The target was an SCP2 domain-containing protein from Gammaproteobacteria.

Target sequence: MKFWFLLLILGWRMRWLANHNDAFKEKLEEKDTVLQFRTESAKVARYYIIRDQKVKPCAGLHPKPNMCMSFKDAEYAYRTIMNASKDKMAFMKGMGSKEIVVTGEAQEMMWFMSLIKFFPPKKKKK

Starting minibinder sequence: NEQEFALLLLALYPIAISSRPAGEIVVRQYERRARGNPRLEALVEQFEDMLFDDIEEAEAEANN

Co-folded model of the target and the binder:
Amino acid sequence: MKFWFLLLILGWRMRWLANHNDAFKEKLEEKDTVLQFRTESAKVARYYIIRDQKVKPCAGLHPKPNMCMSFKDAEYAYRTIMNASKDKMAFMKGMGSKEIVVTGEAQEMMWFMSLIKFFPPKKKKK
Amino acid sequence: NEQEFALLLLALYPIAISSRPAGEIVVRQYERRARGNPRLEALVEQFEDMLFDDIEEAEAEANN
């Protein structure tokens, strides 16, 4: 449940960023790609269609994602994602230990990693 | 192979981001390993762009 909810929030966050953050919008320029996130068992799975600088969150598994990030289980995924903005090593440690398996194009993987800094909410000053 | 190269670069990101000199060392090392392979060269360039953008943001925040 927790990981599923985080993927729902991730989808909302990316849509908000695509509409309100110019730097994030620039990262989406020329992108026409599908990002899949899942557990190894597929008990939790959501994908995101990124096209025309817009993000469309979808439930389930896409037949042909350009990048797929697979976590060993939902509890691990939740913990890793919750720590990602504070511990830049979290994803990289998981990928090294094979607890996170990324498949697809290497350039898409590198591109997605450049987006991670945007996902935590910033403390906005009024 | 390209994925393994990208994973090695990303594994070094925490060290590379610790200081500008550390970042420059990591990038130079991997530029040498990528020499002659346009796909690997593109990955290093992508990493370099991400890394130094992040370093510049950190330096700007420190100055404010």
């Amino acid at each position: 449940m927790k990981f599923w909810f985080l993927l729902l929030i991730l989808g909302w966050r990316m849509r908000w960023l695509a509409n309100h953050n110019d730097a994030f919008k620039e990262k989406l320029e020329e992108k026409d790609t599908v990002l899949q996130f899942r557990t190894e068992s597929a008990k939790v799975a959501r994908y995101y269609i990124i096209r025309d600088q817009k993000v469309k969150p979808c439930a389930g598994l896409h037949p042909k994602p350009n990048m797929c990030m697979s976590f060993k289980d939902a509890e691990y995924a939740y913990r890793t994602i919750m720590n990602a903005s504070k511990d830049k090593m979290a994803f990289m440690k998981g990928m090294g230990s094979k607890e996170i398996v990324v498949t697809g194009e290497a350039q898409e993987m590198m591109w997605f990693m450049s987006l991670i800094k945007f996902f935590p909410p910033k403390k906005k000053k009024k | 192979n390209e994925q393994e190269f990208a994973l090695l670069l990303l594994a070094l990101y925490p060290i590379a981001i610790s200081s500008r000199p550390a970042g420059e060392i990591v990038v130079r090392q991997y530029e040498r390993r990528a020499r002659g392979n346009p796909r690997l060269e593109a990955l290093v360039e992508q990493f370099e762009d991400m890394l130094f953008d992040d370093i510049e943001e950190a330096e700007a925040e420190a100055n404010n």

All structures and binding outcomes described here were predicted by computation, and none was measured in an assay.

Round 1 tested F47L, which was predicted to bind worse than the starting design. Phe47, in the binder's third helix, had packed against Met110 of the target. With leucine there, no reliable pose emerged, so the new contacts could not be read. The broad aromatic ring may have supplied packing that a smaller aliphatic side chain could not. The starting design remained the baseline.

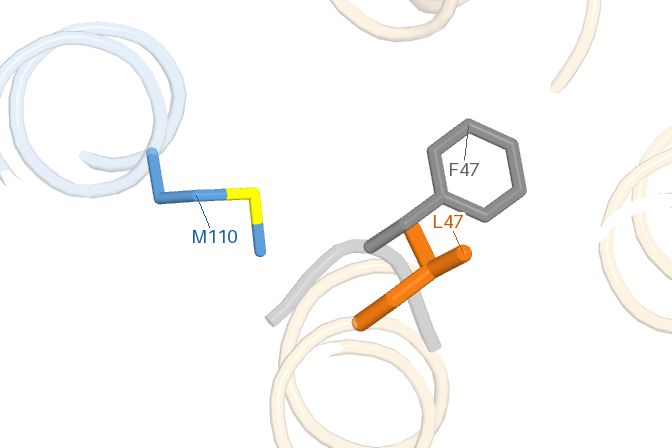
F47L is shown beside target Met110, with the old side chain in gray, the new one in orange and the target in blue. Dashes in these pictures mark polar contacts in a single prediction; only those that persist from model to model count as bonds in the text.

In round 2, F47H also weakened the modelled interaction. Again the complex could not be placed with confidence, and the mutation was dropped. Histidine kept a flat ring to offer target Met110, but a smaller and more polar one. Together, the two substitutions suggested that this position needed both the size and the hydrophobicity of phenylalanine.

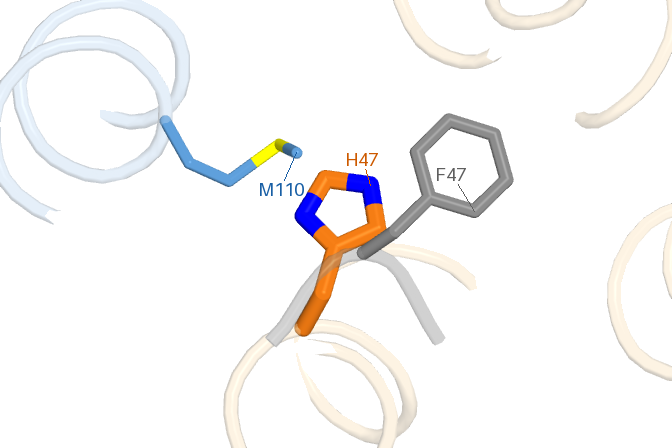
The F47H variant is laid onto the earlier design's pose, near target Met110.

Round 3 introduced A6V and was predicted to boost binding greatly. Ala6, in the first helix, had only grazed target Ala106, Met109 and Met110, whereas valine packed against them all. Its added methyl groups probably filled spare room in this nonpolar patch.

The pose also shifted. Binder Leu10 gained contact with target Val102, Ala11 with Met95, and Ile15 with Met89. Meanwhile, Leu10 left target Met110, and binder Leu43 left Ala106 and Gln107. The gain may therefore have come partly from a reseating of the first helix. The A6V design became the baseline.

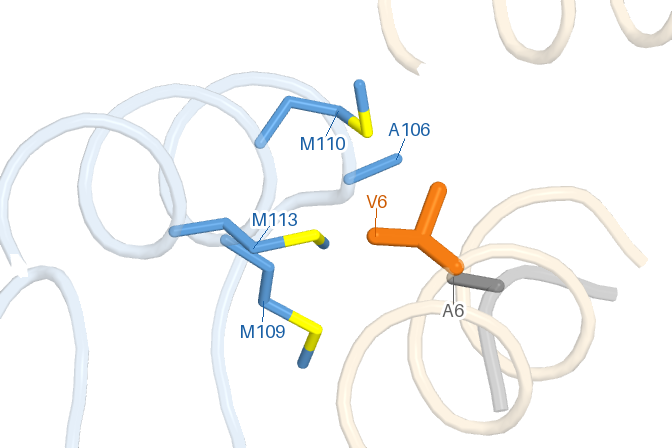
A6V is shown with target Ala106, Met109, Met110 and Met113.

With A22L+E31R in round 4, the modelled interaction grew stronger. Both positions lay in the second helix, and neither made steady contact with the target before or after, so the contacts did not explain the gain. An effect on the binder's own packing or overall charge was possible, but neither mutation was tested alone. Both were carried into the baseline.

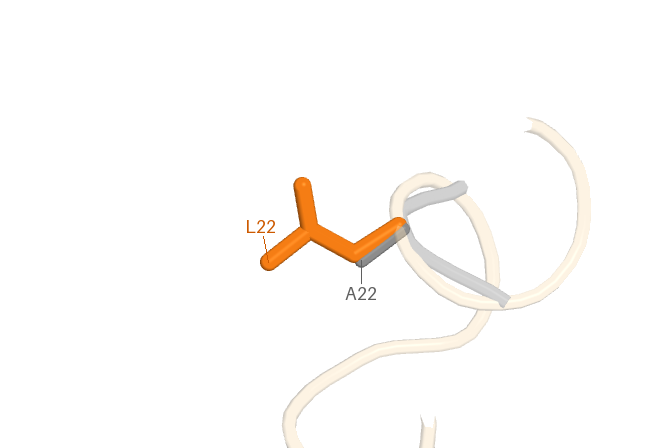
A22L is shown with no target residue close enough to be drawn.

Round 5 combined I15Q+E61D, and the pair was predicted to bind far worse. Ile15, in the first helix, had packed against target Lys88, Met89 and Met92, while the polar glutamine kept only Met89. In the third helix, Glu61 had formed a salt bridge with target Lys122. Aspartate, with the same charge but a shorter reach, made no lasting contact. Either the lost packing or the lost charge pair could have been responsible, and both mutations were discarded.

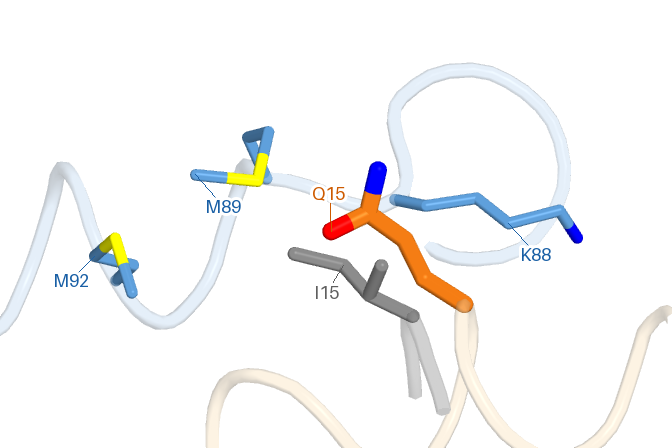
I15Q is shown with target Lys88, Met89 and Met92.

L10I, in round 6, was predicted to diminish binding sharply. Leu10 had rested on target Val102 and Met113. Isoleucine kept Met113 but exchanged Val102 for Met109. Further along the helix, Ala11 lost target Met95, and Ile15 and Ser18 lost Lys88. New packing of binder Gln46 and Phe47 on Met110 did not compensate. Isoleucine has the same volume as leucine but branches closer to the backbone, and that shape probably changed how the helix sat. Leu10 was retained.

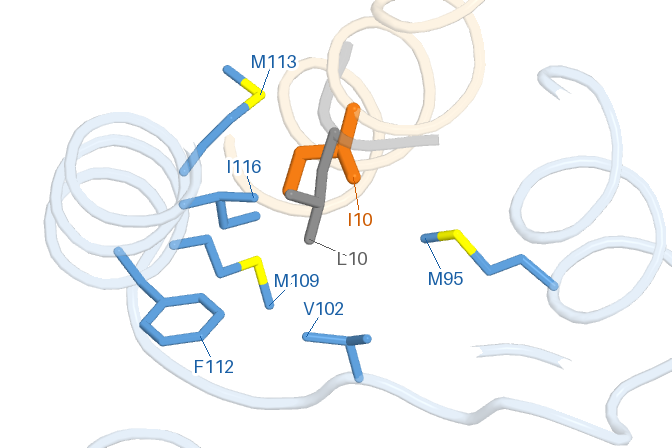
L10I is shown with target Met95, Val102, Met109, Phe112, Met113 and Ile116.

Round 7 tried Q46R+E57W in the third helix and left predicted binding about the same. Gln46 had only brushed target Met110, whereas arginine packed on it and formed a hydrogen bond with Gln107. Glu57 had made a salt bridge with target Lys117, and tryptophan replaced that with packing against the lysine. A gain at one site may have offset a loss at the other, or both changes may have mattered little. The baseline did not change.

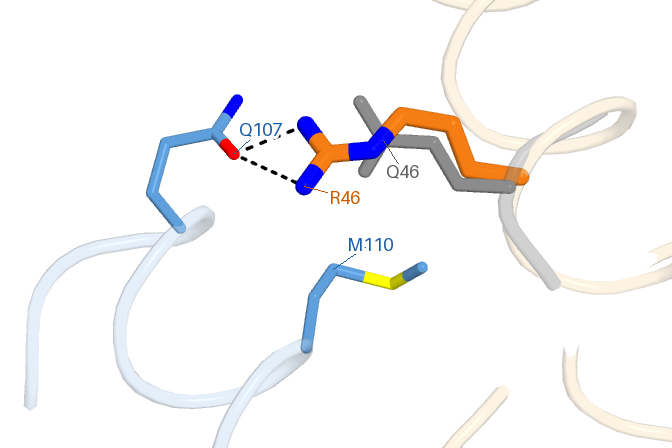
Q46R is shown with target Gln107 and Met110.

In round 8, I15V made no appreciable difference to the modelled interaction. Valine, a carbon smaller than isoleucine, still packed on target Lys88 and Met89 but no longer reached Met92. That contact appeared dispensable as long as the rest of the nonpolar packing survived. This was consistent with glutamine's polarity having been costly in round 5, although E61D remained an alternative explanation. Ile15 stayed.

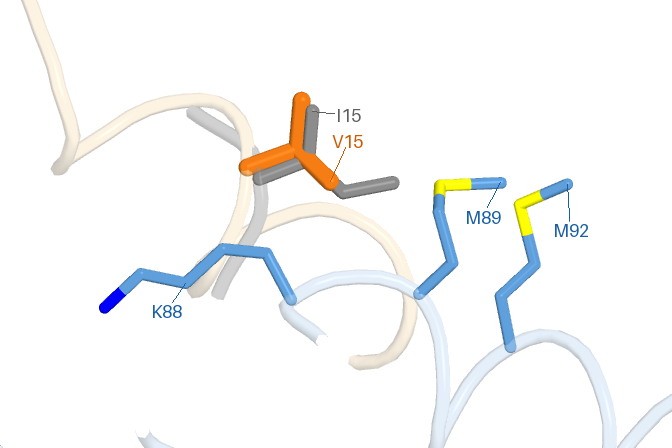
I15V is shown with target Lys88, Met89 and Met92.

Round 9 paired L10M+L12F, and the variant was predicted to bind about as well as the baseline. Met10 kept the contact with target Val102 and packed on Met109 in place of Met113. Phe12 lay against target Met92, as Leu12 had. Unlike isoleucine, the flexible, unbranched methionine still reached Val102, which may explain why it was tolerated, at least alongside L12F. Neither mutation was kept.

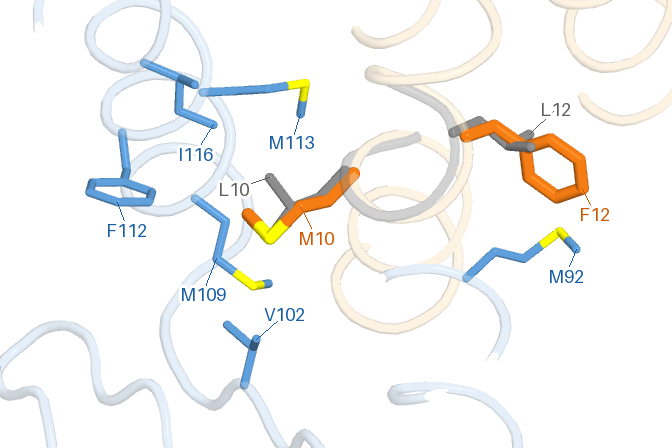
L10M and L12F are shown with target Met92, Val102, Met109, Phe112, Met113 and Ile116.

The modelled interaction became weaker with Q3Y in round 10. Gln3, near the start of the first helix, had formed a hydrogen bond with the backbone of target Gly104, in a strand. Tyrosine bonded to the backbone of Val102 instead and packed on Met109. These new contacts evidently did not make up for the change, perhaps because a rigid ring fitted beside the strand less easily than a slender glutamine. The mutation was set aside.

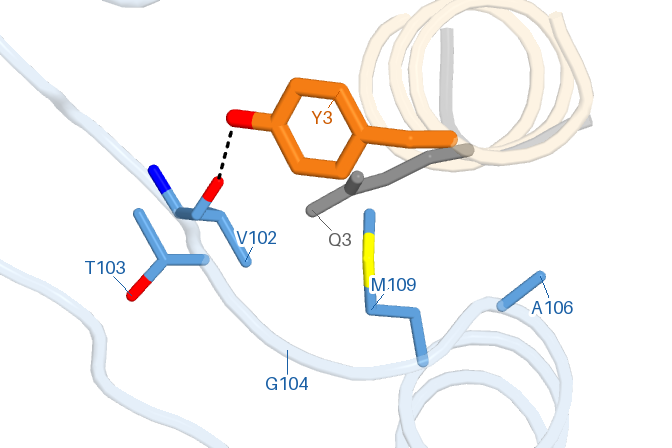
Q3Y is shown with target Val102, Thr103, Gly104, Ala106 and Met109.

Round 11 tested L7R, which was predicted to bind better. Leu7, in the first helix, had packed on target Met95, Val102 and Met109. Arginine kept the packing on the methionines and replaced the packing on Val102 with a hydrogen bond to its backbone. The likely advantage was that arginine could do both jobs, with its aliphatic stem lying on the nonpolar surface and its guanidinium tip donating to a backbone carbonyl. L7R joined the baseline.

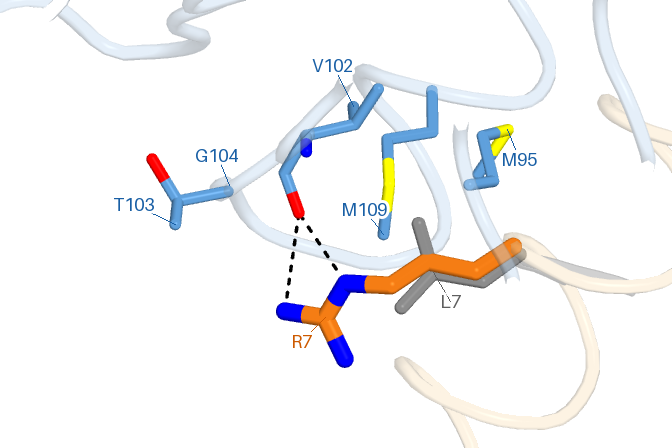
L7R is shown with target Met95, Val102, Thr103, Gly104 and Met109.

In round 12, L9Y made the modelled interaction much weaker. Leu9, in the first helix, had been only marginally in touch with target Met113, while tyrosine packed on both Met110 and Met113. The added contact did not account for the loss. The bulky ring may have crowded the interface or the binder's own helices, or placed its hydroxyl in nonpolar surroundings. Leu9 was kept.

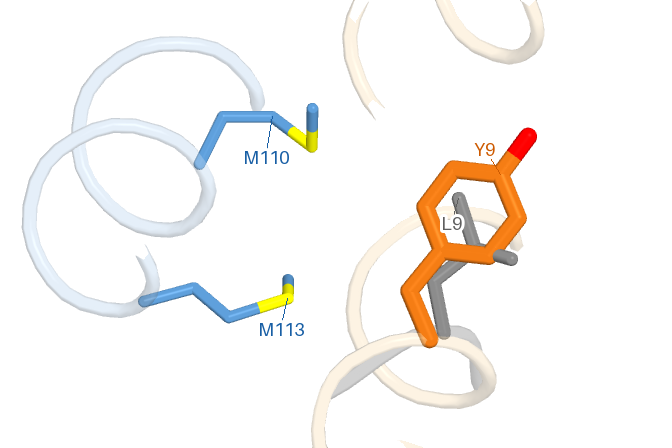
L9Y is shown with target Met110 and Met113.

Round 13 brought L10Y+M50H, with a large drop in predicted binding. Leu10 had packed on target Val102 and Met113, and Met50, in the third helix, on Met113 and Ser114. The variant gave no trustworthy pose. Both mutations put rigid rings bearing polar groups where aliphatic side chains had flanked Met113, so either could have upset the fit. Their effects could not be separated, and both were rejected.

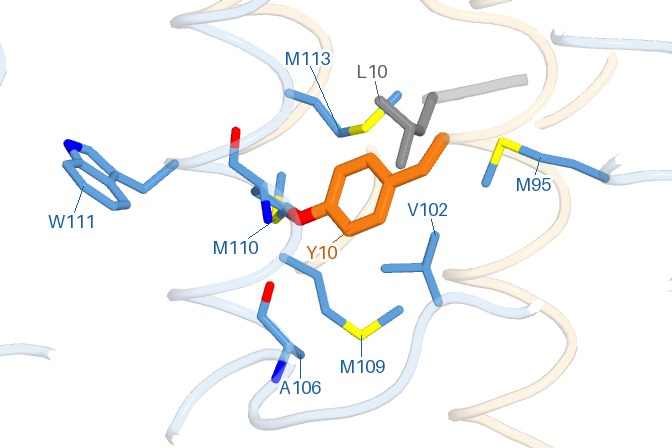
L10Y is shown with target Met95, Val102, Ala106, Met109, Met110, Trp111 and Met113.

V26I, in round 14, left the modelled interaction essentially unchanged. Neither valine nor isoleucine at this second-helix position touched the target consistently. Binder Tyr13 picked up packing on target Ile116, but with no evident benefit. The conservative mutation was not carried forward.

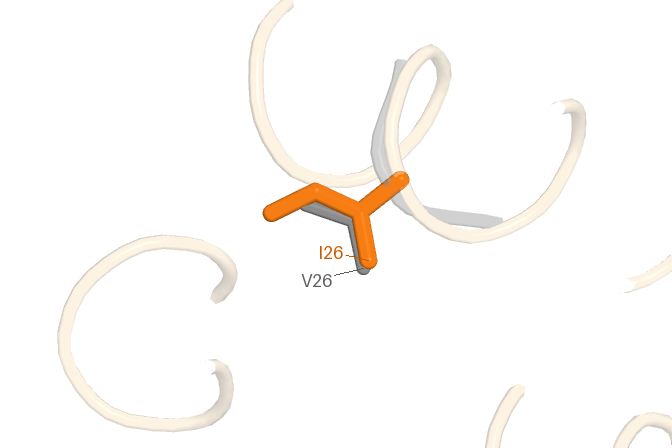
V26I is shown with no target residue near enough to be drawn.

Round 15 tested E41Q, and predicted binding again held level. Position 41, in the third helix, had no steady target contact as glutamate or glutamine, so its charge seemed to matter little. Binder Tyr13 once more gained contact with target Ile116. Its appearance after unrelated mutations suggested a marginal contact that came and went easily. The baseline stayed as it was.

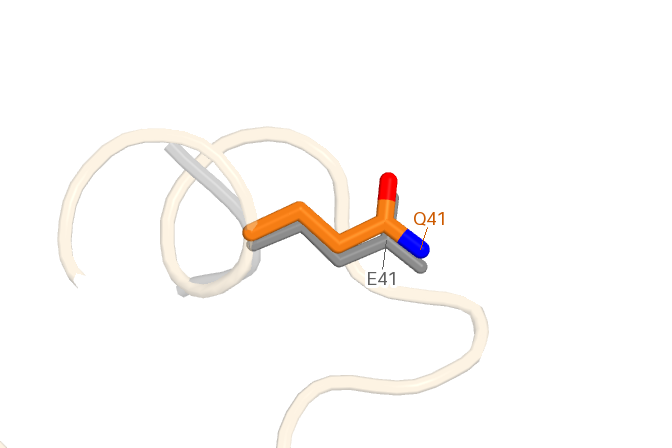
E41Q is shown without target residues, as none lay close enough.

In round 16, Q3V was predicted to diminish binding substantially. In this baseline, Gln3 packed on target Met109 and no longer showed its earlier hydrogen bond to Gly104. Valine also packed on Met109, and binder Gln46 and Phe47 gained packing on Met110, so the contacts offered no clear cause. As with tyrosine, the loss of a flexible side chain beside the target strand may have mattered, and valine is also less suited to a helix. Gln3 was retained.

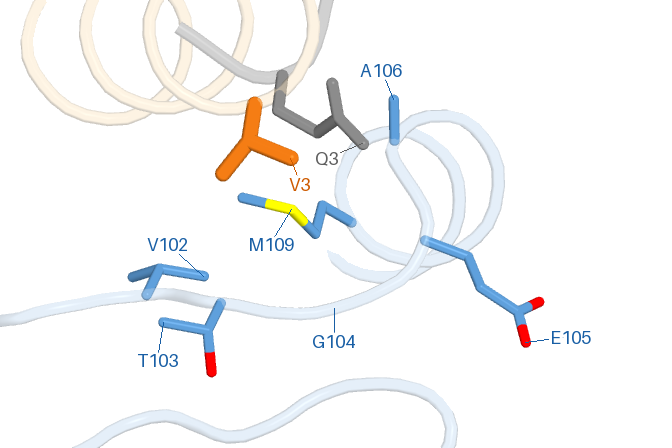
Q3V is shown with target Val102, Thr103, Gly104, Glu105, Ala106 and Met109.

The best design overall was the baseline from round 11, carrying A6V+L7R+A22L+E31R. It was predicted to bind far better than the starting design, and its interface was modelled with confidence.

Final sequence: NEQEFVRLLLALYPIAISSRPLGEIVVRQYRRRARGNPRLEALVEQFEDMLFDDIEEAEAEANN

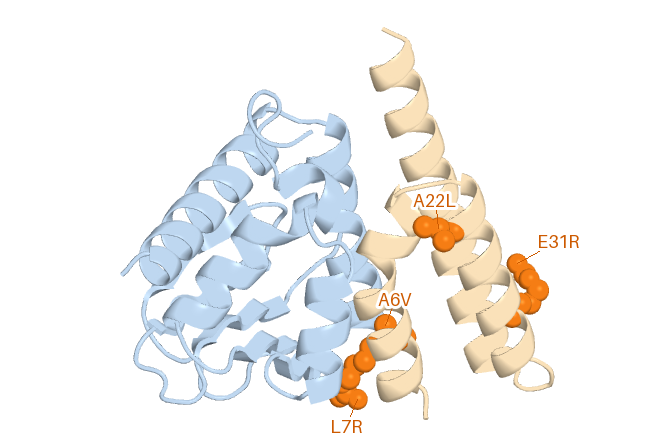
The final complex is shown with the target in pale blue, the binder in pale orange and the side chains that differ from the start as orange spheres.

For this target, the predictions favored a binder whose first helix fitted closely against a methionine-rich surface. They favored a small branched hydrophobe, valine, at position 6 against target Ala106, Met109 and Met110, and arginine at position 7 to lie on Met95 and Met109 while bonding to the Val102 backbone. Position 10 suited an aliphatic side chain that reached Val102, such as leucine or possibly methionine. Position 15 accepted isoleucine or valine against Lys88 and Met89, and position 3 did best with the flexible glutamine.

In the binder's third helix, Phe47 and Met50 supplied nonpolar packing on target Met113, and Asp54 and Glu57 paired with Lys117, although the need for those salt bridges was not tested in isolation. Leu22 and Arg31 were favored together, away from the interface. The predictions argued against tyrosine or valine at position 3, tyrosine at 9, isoleucine at 10, and leucine or histidine at 47, as well as the pairs I15Q+E61D and L10Y+M50H. Added bulk was predicted to help where it seemed to fill a gap, but extra contacts alone did not reliably mean stronger modelled binding.